Mutating a minibinder against a Trypanosoma calpain-like protein

The target is a putative calpain-like cysteine peptidase from Trypanosoma.

Target sequence: MGCGSSKSKTKADDFVNGRPSDSFPYDEIRKCTERDNGLLFRLVSGDRKQWAFYNDSKTYEFHITVYFSSHSRVEPLGDTTVVRDPTDGRLVAKTIVYPCLTELFVQGDIDGFDAEYQAVVLTEEYKRKKAEMKSKKHAAQANDDLE

Starting binder sequence: QRRGRSRAEREREARRERLVQQFDSAMIKFDRRLEAEGASLSQEEKNRRYREFLEEFARENGLSAEELDEVLDDWLAQ

Predicted complex (target, then binder):
């Protein structure tokens, strides 16, 4: 008795930096990128008919675009946008997954798809925002000391 | 010179590093969302949204207020 799990599942030992969110109960996981810098994983819940993505990198945000066939019936989850392309009728789903986060992507019936994954380094915008927050914190501390 | 660290100390440090990374990413996401809405938001409203974000992050990760402050300090020290 018993149903064996898929041999194609990615094991937890494949993760380098973190783990997918416990709140997404996937039964299938696949490595998405074919490049050396890619630690992007697609998580699939068959029971929920849901996809999520997990980003196991520390330095890249992944810009994800999936072109679902016109026969697919998907709706966005989380921060995903889904727009029907008027040229060919495909559903174009887009999201960004930041380092060590798991993001819900879509729910529905998928009949076929093509995916594009782009890794973008976070250095410049990120450094600017942190420096602004550091400056605000240091200014607040200096005011406290002067009291 | 600091003395060596135990296995438990290393595991605690590794967990903290993951939390700081997750906070960093959540902060970038929050900031971009706030920018998309922010031209019409007062500073008071922005501050309130930041507080709500911090509270949600702490709740999702089971952090006390003190633990959240430690994550913030580590994040800023990077």
């Amino acid at each position: 008795m018993g149903c064996g799990s898929s041999k194609s599942k990615t094991k937890a030992d494949d993760f380098v930096n973190g783990r997918p969110s416990d709140s997404f109960p996937y039964d299938e996981i696949r490595k998405c990128t074919e490049r050396d810098n890619g630690l992007l994983f697609r998580l699939v819940s068959g029971d929920r008919k849901q996809w999520a993505f997990y980003n196991d990198s520390k330095t890249y945000e992944f810009h994800i675009t999936v072109y679902f066939s016109s026969h697919s019936r998907v709706e966005p989850l989380g921060d995903t946008t889904v727009v029907r392309d008027p040229t060919d009728g495909r559903l174009v789903a887009k999201t960004i997954v930041y380092p060590c986060l798991t993001e819900l992507f879509v729910q529905g019936d998928i009949d076929g798809f093509d995916a594009e994954y782009q890794a973008v380094v976070l250095t410049e915008e990120y450094k600017r925002k942190k420096a602004e927050m550091k400056s605000k914190k240091h200014a607040a501390q200096a005011n406290d000391d002067l009291e | 010179q600091r003395r060596g660290r135990s296995r438990a100390e290393r595991e605690r440090e590794a967990r903290r590093e993951r939390l700081v990374q997750q906070f960093d990413s959540a902060m970038i996401k929050f900031d971009r969302r706030l920018e998309a809405e922010g031209a019409s938001l007062s500073q008071e409203e922005k501050n309130r949204r930041y507080r709500e974000f911090l509270e949600e992050f702490a709740r999702e990760n089971g952090l006390s207020a003190e633990e959240l402050d430690e994550v913030l300090d580590d994040w800023l020290a990077q």

Nothing here comes from a measurement; every structure and every effect on binding is predicted.

Trial 1 makes D24I in helix 1 of the starting binder, our initial reference. Predicted binding after D24I is stronger. The aspartate hydrogen-bonds to target Y126 and rests against it, while isoleucine keeps only the packing. A nonpolar side chain probably suits the tyrosine ring better than a charge, which is costly to shield from water. Nearby contacts also shift, and binder E35 loses its salt bridge to target K129. D24I is carried forward.

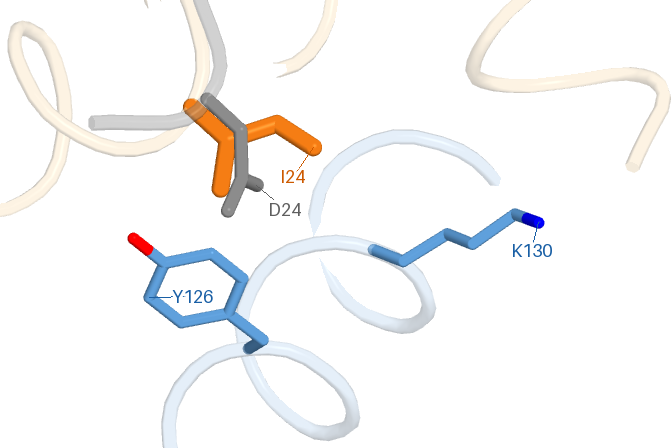
D24I beside target Y126 and K130, with the old side chain in gray, the new one in orange and target residues in blue. Throughout, dashed lines are the polar contacts of just the one model drawn; the text follows the consensus of the predictions, so the two can differ.

Trial 2 makes Q21I, one helical turn away. The predicted outcome is a gain in binding. Glutamine touches target K58 and C100 and hydrogen-bonds to Y126. Isoleucine gives up that bond but keeps the other contacts and adds target P99, suggesting that nonpolar coverage is worth more here than the hydrogen bond. The reference becomes Q21I/D24I.

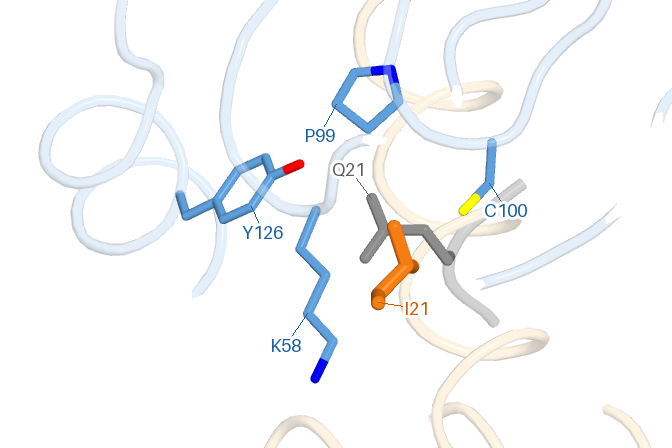
Q21I with target K58, P99, C100 and Y126.

Trial 3 builds the Q22Y variant from the reference, and it is modelled as the weaker binder. This helix 1 glutamine hydrogen-bonds to the backbone of target C100 and lies against C100 and L101. Tyrosine bonds to the backbone of target R19 instead and leaves L101, while binder R18 comes near the like charge of target R19. The ring may fit this site poorly. Q22 stays.

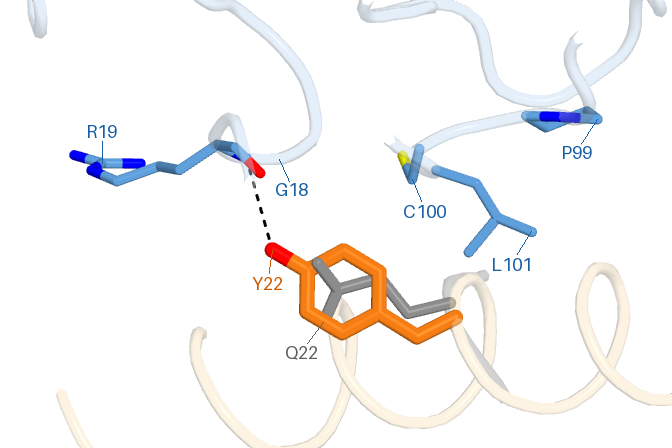
Q22Y with target G18, R19, P99, C100 and L101.

Trial 4 turns to helix 2. If E52A goes ahead, the reference is expected to be matched as a binder. Neither glutamate nor alanine has a lasting contact with the target, which probably explains why removing the charge matters so little. The mutation is not kept.

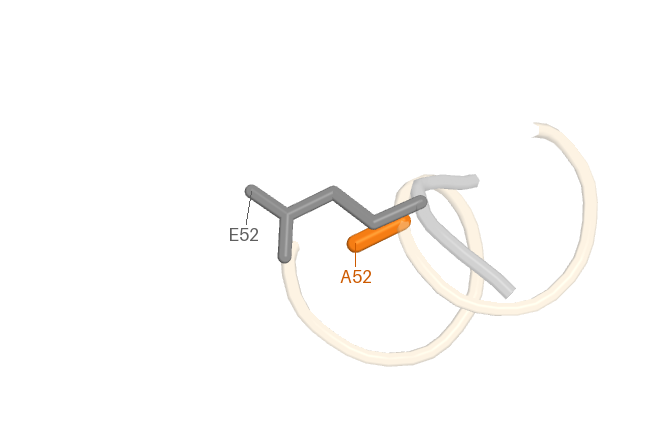
E52A, with no target residue near enough to draw.

Trial 5 makes Q78M at the binder's C-terminus. Computed binding after Q78M is about the same. Glutamine makes a backbone hydrogen bond to target K130, whereas methionine only grazes that lysine, and the backbone bond from binder W75 to K130 also disappears. These bonds appear to contribute little. The reference is unchanged.

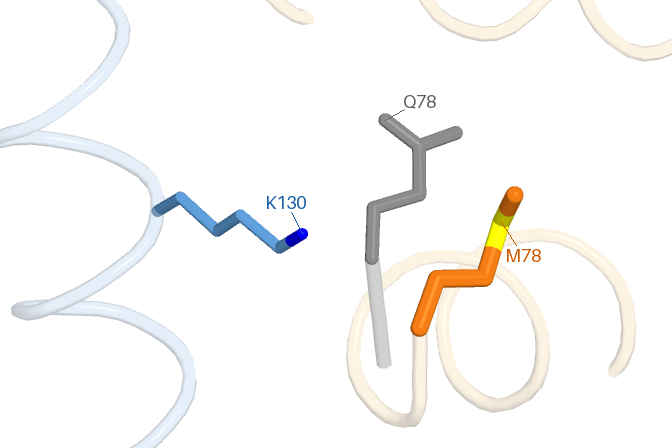
Q78M with target K130.

Trial 6 makes D31L in helix 1. The predicted outcome is a loss of binding. Aspartate forms a salt bridge with target K129, although it also sits near the negative charge of target E132. Leucine lies against K129 but cannot pair with its charge. The salt bridge seems to outweigh both the relief from repulsion and a new contact between binder L76 and target K137. D31 stays.

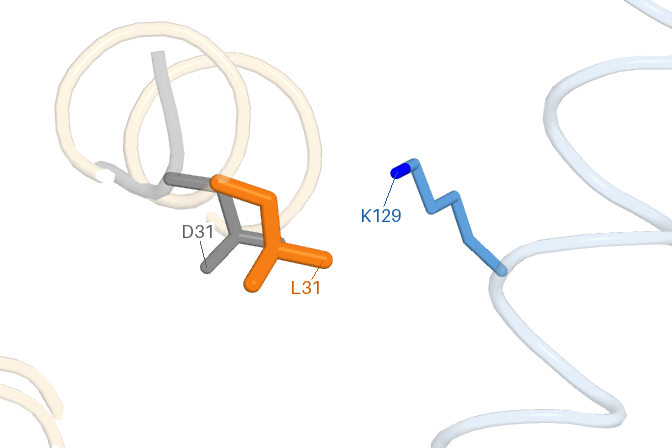
D31L with target K129.

Trial 7 builds Q22F from the reference, and this variant is predicted to be much the weaker binder. Phenylalanine still touches target L101 but loses glutamine's contact with C100, including the backbone hydrogen bond, which its side chain cannot make. Binder R32 also loses its hydrogen bond to target Y98. As with tyrosine, a rigid ring seems a poor substitute for a flexible amide, and the mutation is dropped.

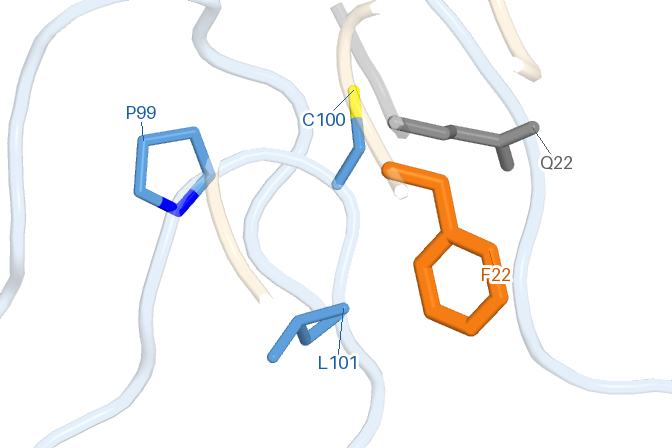
Q22F with target P99, C100 and L101.

Trial 8 moves to a binder loop. With S64T, the variant is expected to match the reference in binding. Neither serine nor threonine settles against the target, so the extra methyl group presumably has nothing to act on there. The reference keeps S64.

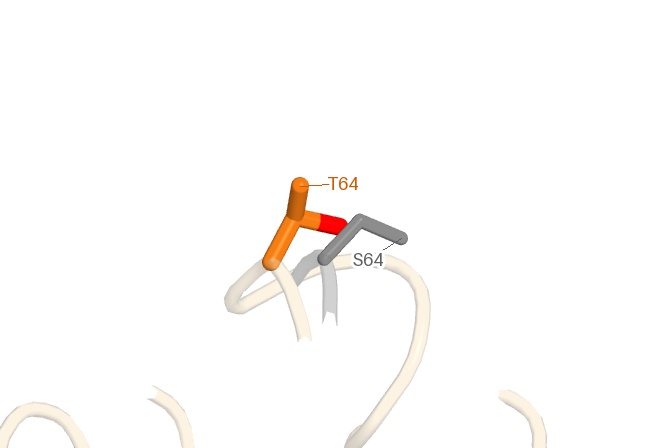
S64T, with no target residue close enough to show.

Trial 9 makes D31N. Predicted binding after this mutation is far weaker. Asparagine is nearly the shape of aspartate but neutral, and the salt bridge to target K129 dwindles to a glancing contact. The binder shifts on the target, losing the hydrogen bond from its R32 to target Y98 and the contact of its L76 with target K130. Together with D31L, this points to charge as the important property. D31N is set aside.

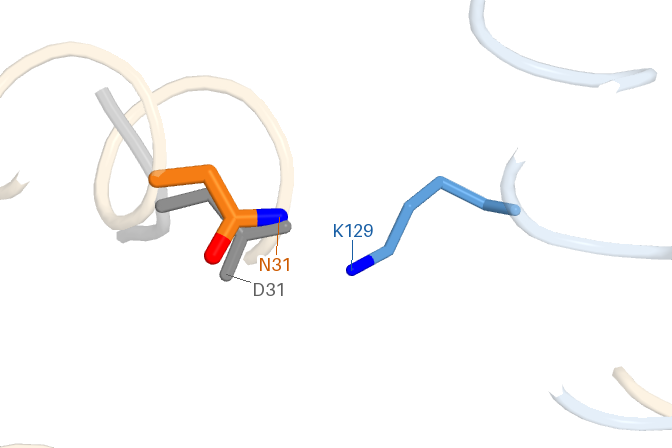
D31N with target K129.

Trial 10 makes D31P. The computed outcome is a large loss of binding. Proline also forfeits the salt bridge and hardly reaches target K129, and binder L76 again leaves target K130. Because proline lacks the backbone NH that a helix uses for hydrogen bonding, it may add distortion of helix 1 to the cost of the missing charge. The reference stands.

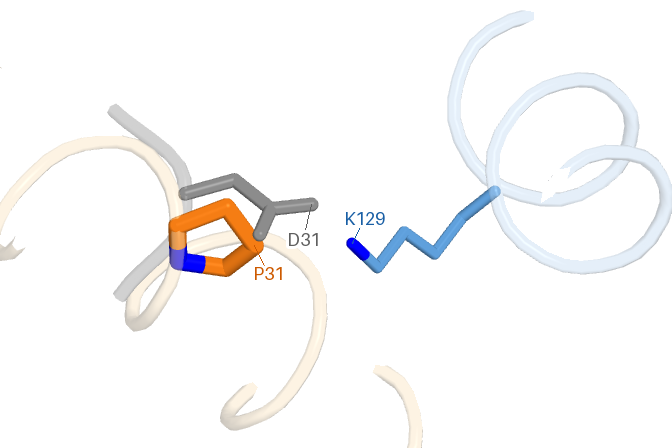
D31P with target K129.

Trial 11 builds W75V, in helix 3, from the reference. The variant is modelled as the weaker binder. Tryptophan spreads across target K129, K130 and M133 and makes a backbone hydrogen bond to K130; valine reaches only M133. Binder I24 picks up a contact with K130, but binder L76 loses its own. Valine is probably too small to cover this stretch of target helix, and W75 stays.

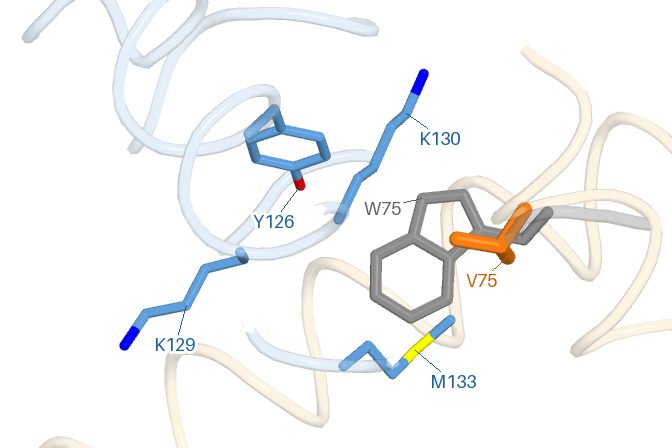
W75V with target Y126, K129, K130 and M133.

Trial 12 returns to helix 1. If Q22W goes ahead, the reference is predicted to be the better binder by far. Yet tryptophan keeps glutamine's hydrogen bond to the target C100 backbone and its contacts with C100 and L101, so the contacts do not explain the result. All three aromatic replacements fare worse, which suggests a cost of bulk or shape beyond any lost bond. Q22 is retained.

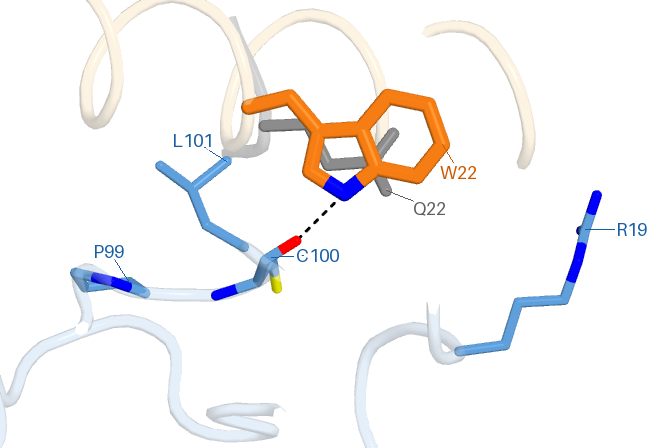
Q22W with target R19, P99, C100 and L101.

Trial 13 makes D73P in helix 3. Modelled binding after D73P is weaker. Aspartate forms a salt bridge with target K137, while proline has no persistent contact. Binder W75 also stops packing against target K130 and M133, hinting that proline disturbs the helix. This trial cannot separate the lost charge from the backbone effect. The mutation is dropped.

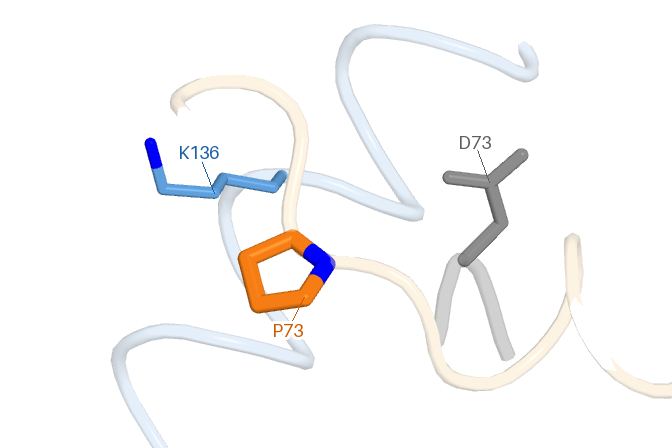
D73P with target K136, the old binder superimposed on the new pose.

Trial 14 makes R32E in helix 1. The predicted outcome is a large loss of binding. Arginine forms salt bridges with target E61 and E125, and both leans on and hydrogen-bonds to target Y98. Glutamate retains only a hydrogen bond to Y98. Reversing the charge probably turns attraction to this acidic patch into repulsion, and new contacts elsewhere do not compensate. R32 stays.

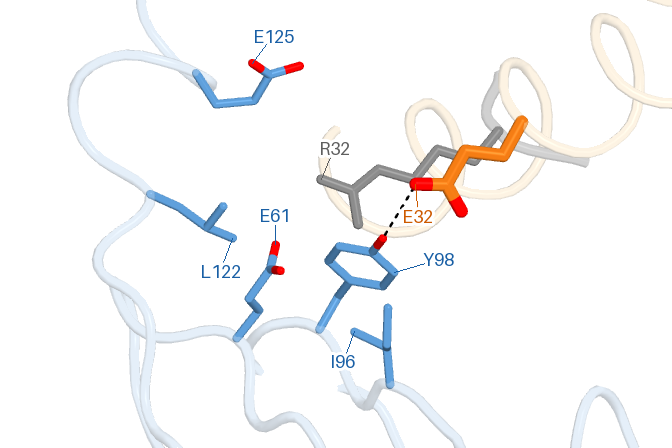
R32E with target E61, I96, Y98, L122 and E125.

Trial 15 builds I28L, also in helix 1, from the reference. As a binder, it is predicted to be neither stronger nor weaker. Both side chains touch target Y98 and E125, with leucine exchanging target Y126 for L122. The site appears to accept either hydrophobic shape. The reference keeps I28.

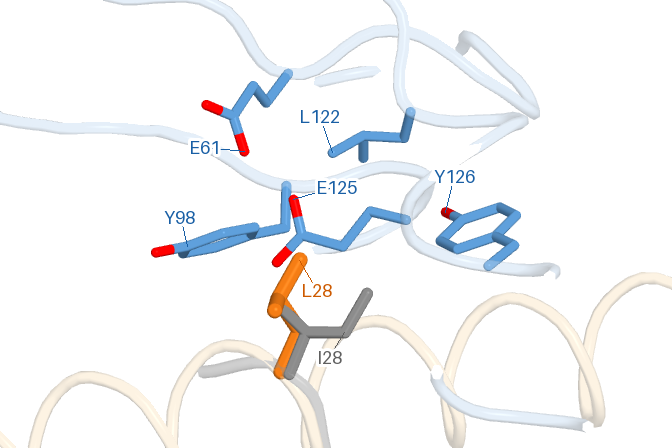
I28L with target E61, Y98, L122, E125 and Y126.

Trial 16 makes R18I, earlier in helix 1. With this mutation, the variant is expected to outperform the reference as a binder. Arginine touches target G18 without forming a salt bridge, whereas isoleucine settles against target N17 and C100. It probably helps by replacing an unpaired charge with nonpolar surface beside binder I21, which also meets C100. R18I is carried forward.

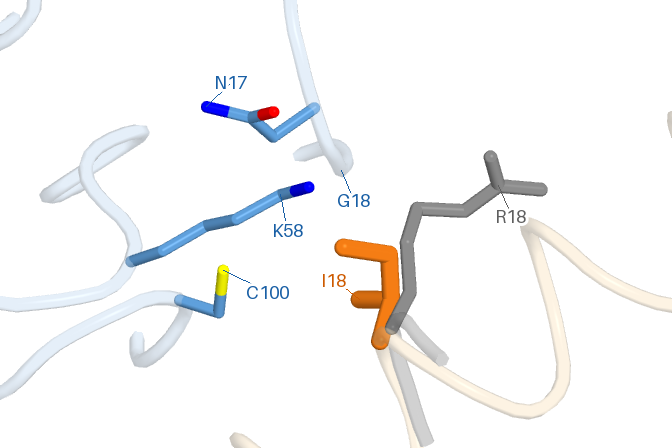
R18I with target N17, G18, K58 and C100.

The best design overall is R18I/Q21I/D24I. It is predicted to bind far better than the starting binder, and its interface is modelled with confidence.

Final binder sequence: QRRGRSRAEREREARREILVIQFISAMIKFDRRLEAEGASLSQEEKNRRYREFLEEFARENGLSAEELDEVLDDWLAQ

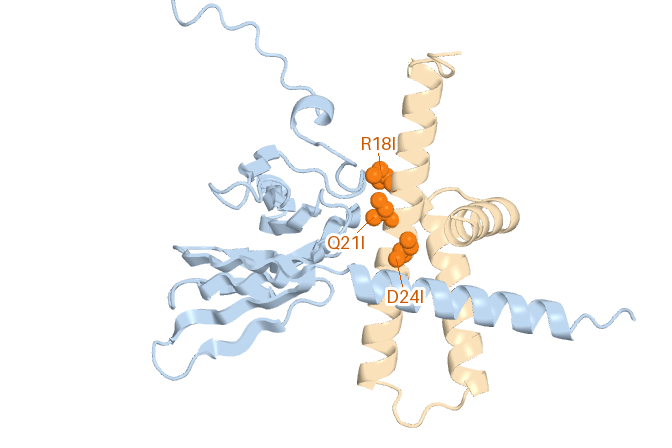
The whole final complex, with the target in pale blue, the binder in pale orange and the side chains changed by R18I/Q21I/D24I as orange spheres.

The predictions favor a binder whose helix 1 carries most of the interface. Positions 18, 21 and 24 do better with isoleucine than with their starting polar or charged side chains, facing the target surface around P99, C100 and Y126. Position 28 accepts isoleucine or leucine against target Y98. Position 22 favors a slender glutamine bonded to the target C100 backbone.

Farther along, the predictions favor complementary charges: binder D31 against target K129, and binder R32 against target E61 and E125. Binder K29 and R33 also pair with acidic target residues, and binder S25 bonds to the target P99 backbone, though no trial tests them. Helix 3 adds a broad tryptophan at 75 over target K129, K130 and M133, and an aspartate at 73 near target K137.

The substitutions tried at binder positions 52, 64 and 78 make little difference. What the predictions advise against is an aromatic ring at 22, a neutral residue at 31, a reversed charge at 32, a small side chain at 75, and proline within the helices that meet the target.